# Side-chain substitutions in a minibinder against desulfoferrodoxin

The starting design was a 68-residue minibinder modelled against desulfoferrodoxin from Clostridia, with two strands paired to the target's strands and a helix alongside. All structures and effects on binding were computational estimates, untested by experiment.

Target sequence: MVSFYRCELCGNIVGLIKNGGGQLVCCGKHMTKLDANSTDAAQEKHVPLAERKDDKIYVKVGSAEHPMADEHYIEWIAVVTEKGTERVSLSPGEKPEAVFVDKGKATVYAYCNLHGLWKIEI

Starting binder: DYLAEVELHKRNVRAALAELKGKPGPTIILLDAYNRKAAERVADLFSKTHPEVQFVITRPGETKLVQQ

The binder's first strand formed backbone hydrogen bonds with target Gln23 and Val25, and its third strand with target Ile13, Gly15 and Ile17. Its first helix rested on target Gln23, Val25 and Cys27. Each round modified the baseline, the best design up to that point.

## Round 1: L20V/L30K/D32V

Computationally, the binder carrying L20V/L30K/D32V bound less favorably than the baseline. No reliable pose emerged. Binder Leu30, on the first strand, had contacted target Val14, Cys26 and Met31, a nonpolar patch plausibly unsuited to lysine, although the substitutions were not separated.

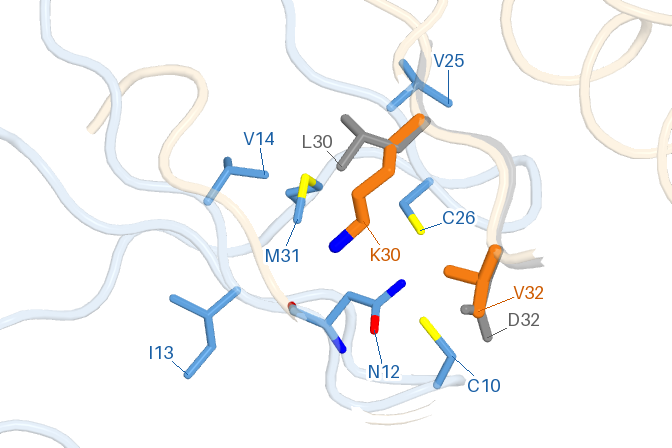
L30K and D32V overlaid on the earlier pose, with old side chains gray, new ones orange, and target residues, including Asn12, Val14 and Met31, blue. Each close-up shows one of several predicted models, with close polar atoms joined by dashes; a bond that most other predictions lack is treated as absent in the text.

## Round 2: L30D/T63I/K64I

L30D/T63I/K64I was expected to lower affinity. The variant could not be placed confidently. Possible causes included a charge facing the same patch and removal of the binder Thr63 hydroxyl, which had hydrogen-bonded to target Trp76.

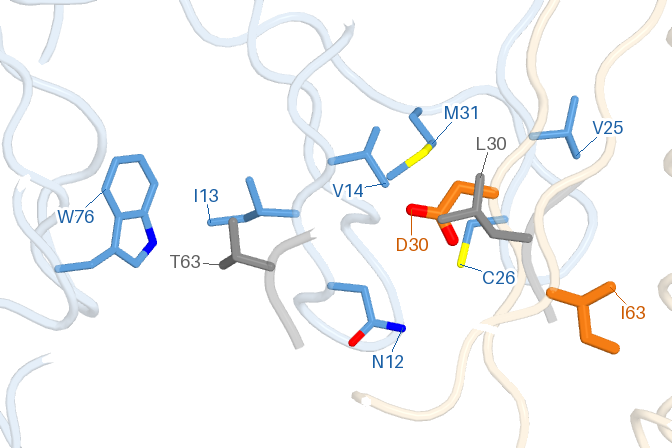
L30D and T63I overlaid on the earlier pose, with target Ile13, Met31 and Trp76.

## Round 3: A16G/I28T/K64V

A16G/I28T/K64V was flagged as probably tighter in binding and became the baseline. On the binder's strands, Thr28 and Val64 preserved the backbone pairing, while helical Gly16 only grazed target Val25, where alanine had packed. Binder Gln68 gained a hydrogen bond to the target Gln23 backbone. Valine's preference for strands may have helped, but no substitution could be credited individually.

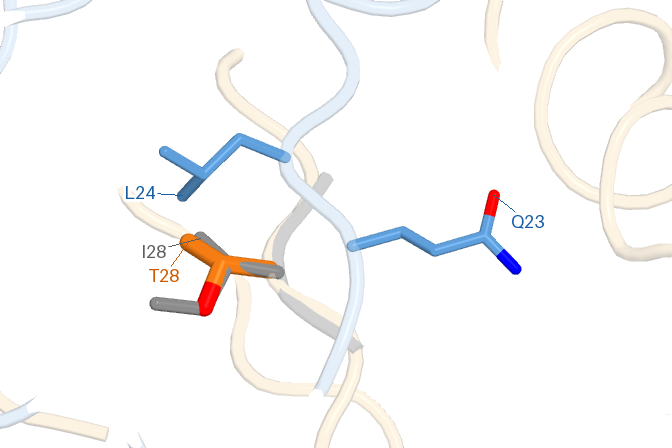
I28T beside target Gln23 and Leu24.

## Round 4: A15G/P26S/L30D

Against the baseline, A15G/P26S/L30D likely lost heavily on binding, and its pose was uncertain. Charge at binder position 30 was again a suspect, although replacing helical Ala15, or Pro26 against target Gly20 and Gly22, could also have loosened the binder.

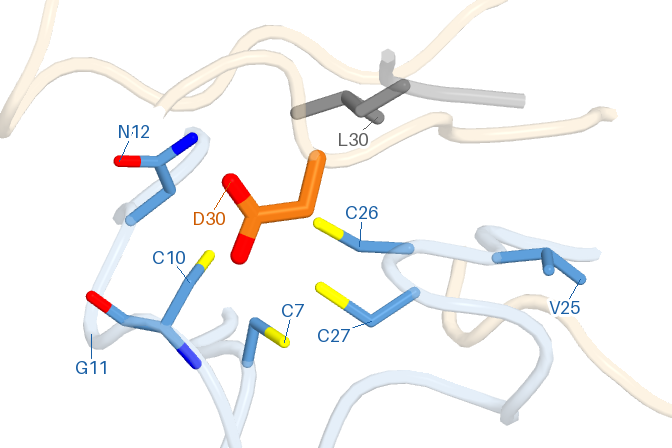
L30D overlaid on the earlier pose, with target Cys10, Asn12 and Cys26.

## Round 5: V66N

V66N probably left the binder holding the target much less tightly, and yielded no dependable pose. On the third strand, binder Val66 had lain against target Val14 and Leu16, which would presumably offer a polar amide little compensation for shedding water.

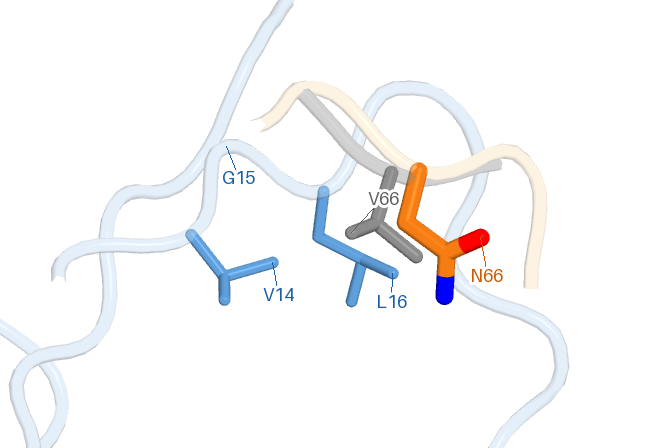
V66N with target Val14, Gly15 and Leu16.

## Round 6: L20V

For binding, L20V was predicted to be highly beneficial, and it was carried forward. This helix position kept its contact with target Gln23, which binder Lys23 now also touched. The shorter side chain may have let the adjoining loop settle closer. Its presence in round 1 showed how companions can mask a useful substitution.

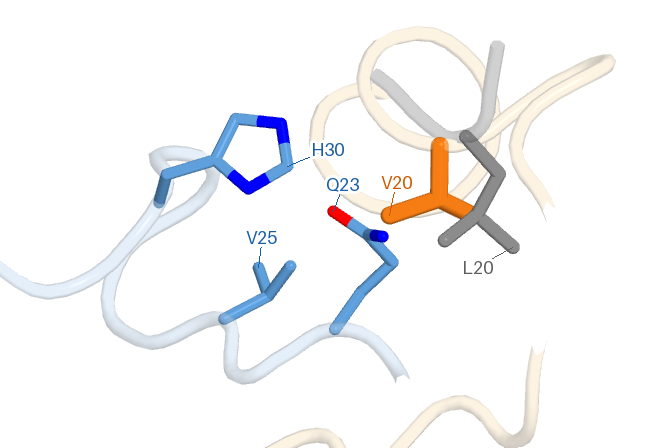
L20V with target Gln23, Val25 and His30.

## Round 7: G16Y

In the computed comparison, the G16Y binder bound far less favorably than the baseline. Tyrosine packed against target Val25 and His30, but binder Asn12 and Ala15 lost contact with target Cys27 and Gly28, respectively. The bulky ring seemingly wedged part of the helix away.

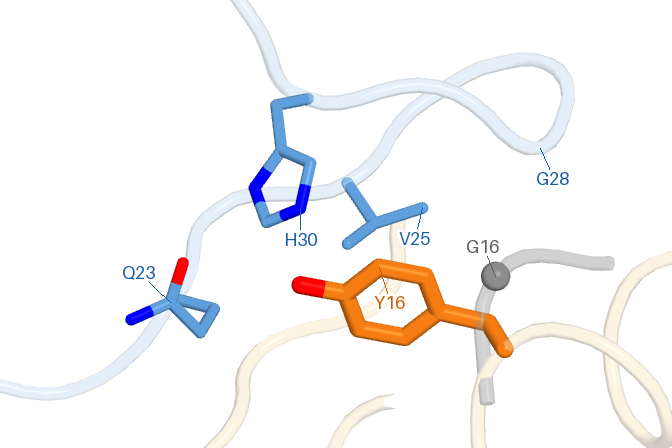
G16Y with target Val25, Gly28 and His30.

## Round 8: N12M/E62R/Q67N

N12M/E62R/Q67N was expected to reduce affinity sharply. Previously, binder Asn12 had touched target Cys27, Glu62 had paired with the target Ile13 backbone, and Gln67 had rested on target Ile17 and Lys18. Without a trustworthy new pose, the cause remained unresolved.

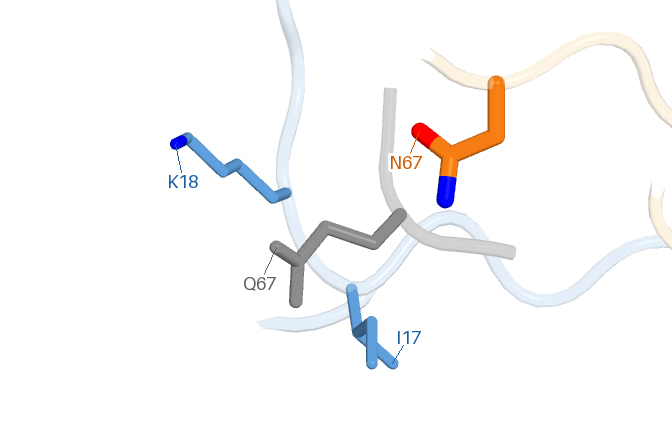
Q67N overlaid on the earlier pose, with target Ile17 and Lys18.

## Round 9: D32P

D32P registered as probably much tighter in binding and joined the baseline. At this first-strand position, aspartate had touched target Cys10 and hydrogen-bonded to target Asn12. Proline instead nestled against target Cys10, Cys26 and Cys27, while binder Gly61 shifted its backbone hydrogen bond from target Asn12 to Cys10. A compact, uncharged ring apparently suited this cysteine cluster.

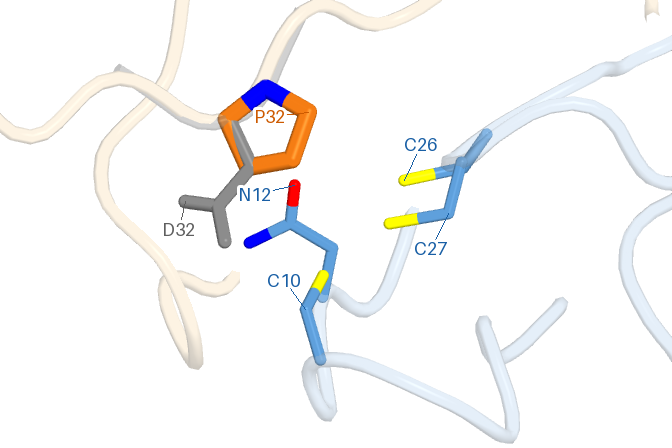
D32P with target Cys10, Asn12, Cys26 and Cys27.

## Round 10: G61Y/T63I/Q68R

Against the baseline, G61Y/T63I/Q68R likely lost by a wide margin on binding. Binder Tyr61 gave up backbone pairing with target Cys10, Ile63 lacked the hydrogen bond to target Trp76, and Arg68 lost those to target Lys18 and Gly20. Added packing, including on target Phe4, apparently did not compensate.

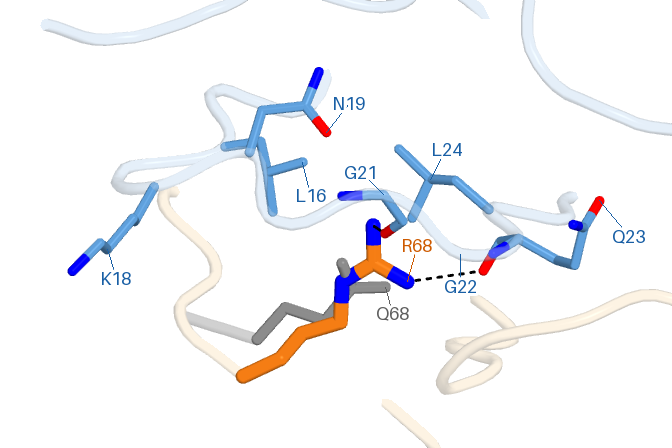
Q68R with target Leu16, Lys18, Gly21 and Gln23.

## Round 11: K23T

K23T probably left binding about as tight as before and was not retained. In the binder loop, threonine still touched target Gln23 but lacked lysine's hydrogen bond to target His30, suggesting that this bond contributed little.

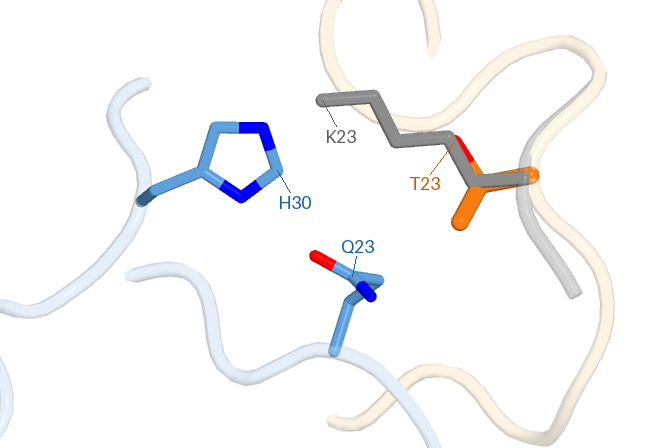
K23T with target Gln23 and His30.

## Round 12: P26T/P32N/Q68S

P26T/P32N/Q68S was predicted to be very harmful to binding. Binder Thr26 lost proline's backbone pairing with target Gln23, and Asn32 exchanged the cysteine packing for a hydrogen bond to target Asn12. Binder Ser68 bonded to the target's glycine-rich loop through backbone alone. Any of these changes could have contributed.

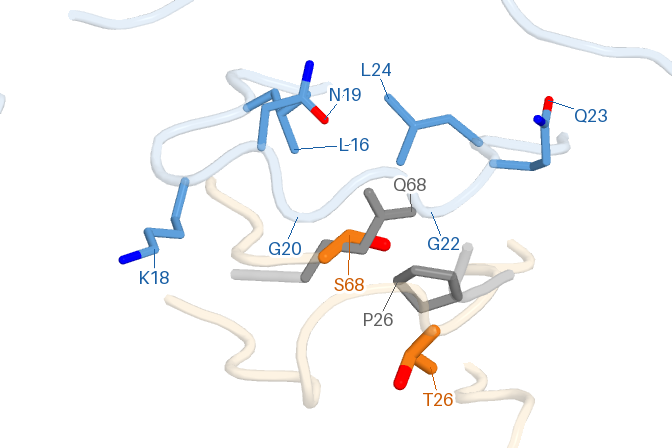
Q68S and P26T with target Lys18, Gly20, Gly22 and Gln23.

## Round 13: L30Y

Computationally, the binder carrying L30Y bound much less favorably than the baseline. Tyrosine retained leucine's contacts with target Val14, Cys26 and Met31 but not Asn12, and binder Thr28 came off target Leu24. The ring was perhaps too large to fit without disturbing the strand.

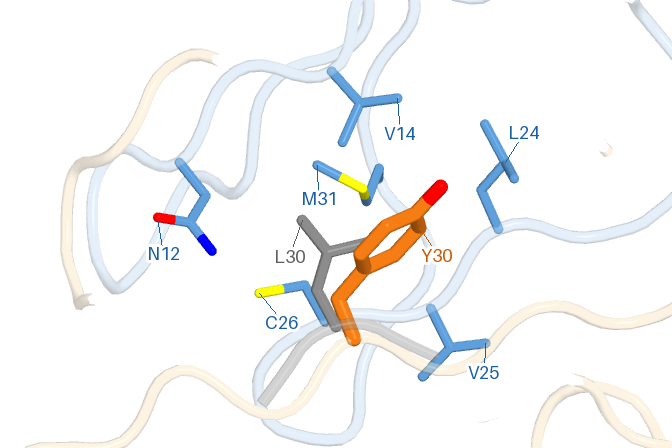
L30Y with target Asn12, Val14, Cys26 and Met31.

## Round 14: V64A

V64A was expected to lower affinity substantially. Backbone pairing with target Ile13 and Gly15 persisted, so direct contacts did not explain the result. Elsewhere, binder Leu30 and Pro32 lost contact with target Asn12 and Cys27, respectively, hinting that valine had steadied the surrounding structure.

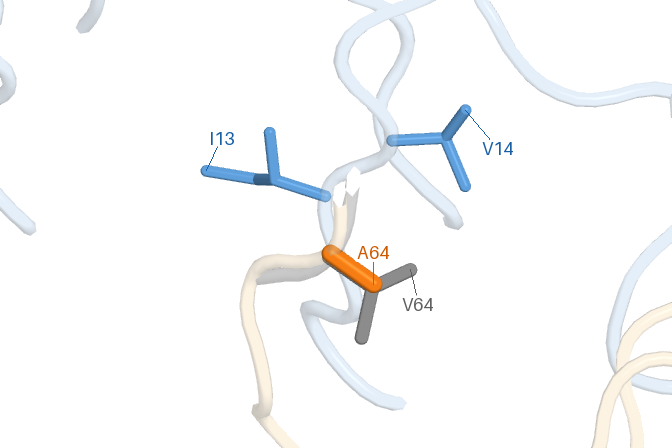
V64A beside target Ile13 and Val14.

## Round 15: G16A/K23L/L65D

G16A/K23L/L65D emerged as probably indistinguishable from the baseline in binding and was not adopted. Binder Ala16 packed against target Val25, and Leu23 lacked the bond to target His30. On the third strand, Asp65 traded leucine's contacts with target Gly15 and Thr85 for a salt bridge to target Arg87. Gains and losses may have cancelled.

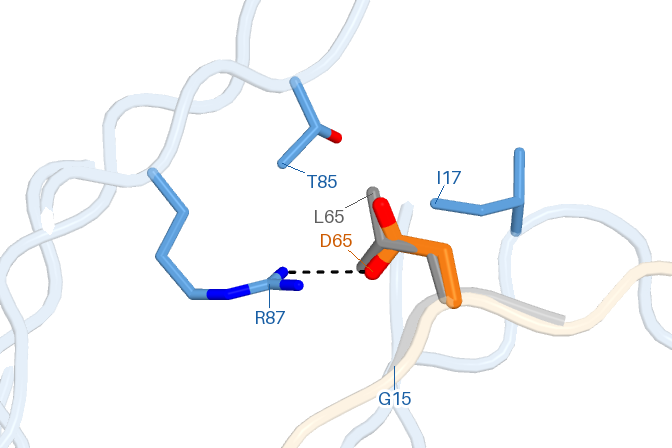
L65D with target Gly15, Ile17, Thr85 and Arg87.

## Round 16: T63I

Against the baseline, T63I alone likely lost considerable binding strength. Like threonine, isoleucine contacted target Ile13, Trp76 and Arg87, but the hydrogen bonds to Trp76 and Arg87 disappeared. Since both side chains are beta-branched, the missing hydroxyl or added bulk was the probable cause.

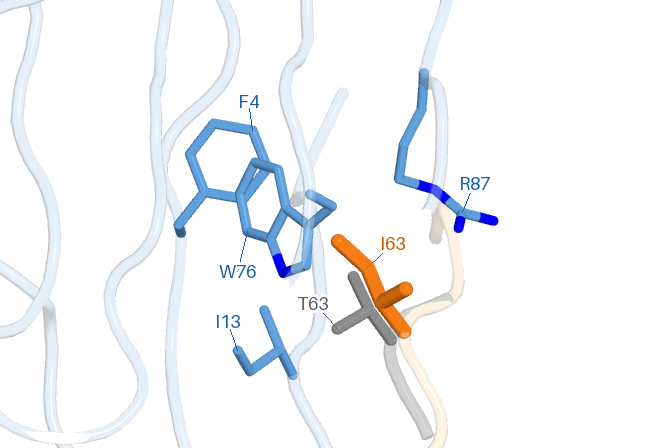
T63I with target Phe4, Ile13, Trp76 and Arg87.

## Round 17: P32F

P32F probably left the binder attached far less tightly. Phenylalanine kept contact with target Cys26 but left Cys10 and Cys27 for target Asn12 and Val14, while binder Leu30 lost contact with that asparagine. Hydrophobicity without a compact shape thus seemed insufficient.

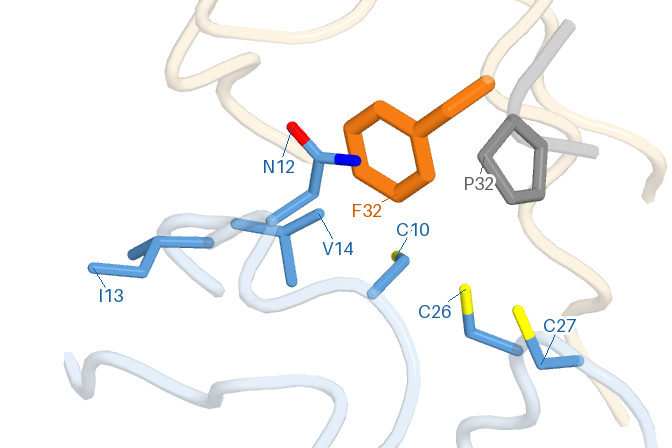
P32F with target Cys10, Asn12, Val14, Cys26 and Cys27.

## The final design: A16G/L20V/I28T/D32P/K64V

The highest-ranked variant combined the substitutions of rounds 3, 6 and 9. It had a confidently modelled interface and was predicted to bind far better than the starting design.

Final binder: DYLAEVELHKRNVRAGLAEVKGKPGPTTILLPAYNRKAAERVADLFSKTHPEVQFVITRPGETVLVQQ

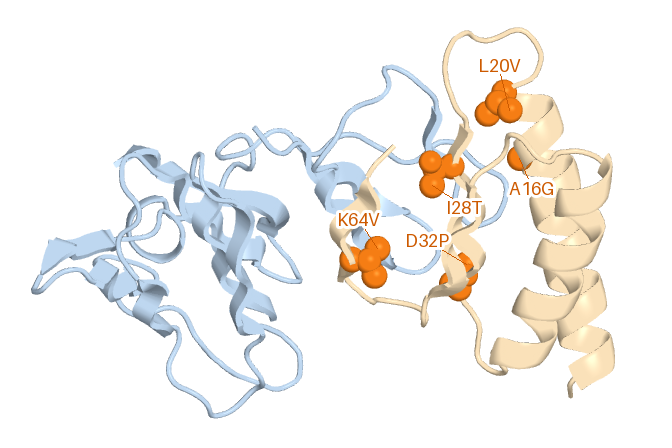
The final complex, with the target pale blue, the binder pale orange, and side chains differing from the start as orange spheres.

The predictions favored a binder that paired its strands with the target's and supplied modestly sized nonpolar side chains: Leu30 against target Val14, Cys26 and Met31, Pro32 against the cysteine cluster, and Val66 against target Val14 and Leu16. They also favored binder Thr63, hydrogen-bonded to target Trp76, and valine over alanine at position 64. The helix fared best with valine at 20 and a small residue at 16. Binder Pro26 and Gln68 engaged the glycine-rich loop, although neither was varied alone, while positions 23 and, less certainly, 65 appeared tolerant.

The predictions disfavored aromatic rings at binder positions 16, 30 and 32, asparagine at 66 and isoleucine at 63. Charge at position 30 also looked best avoided, although it was only examined alongside other substitutions.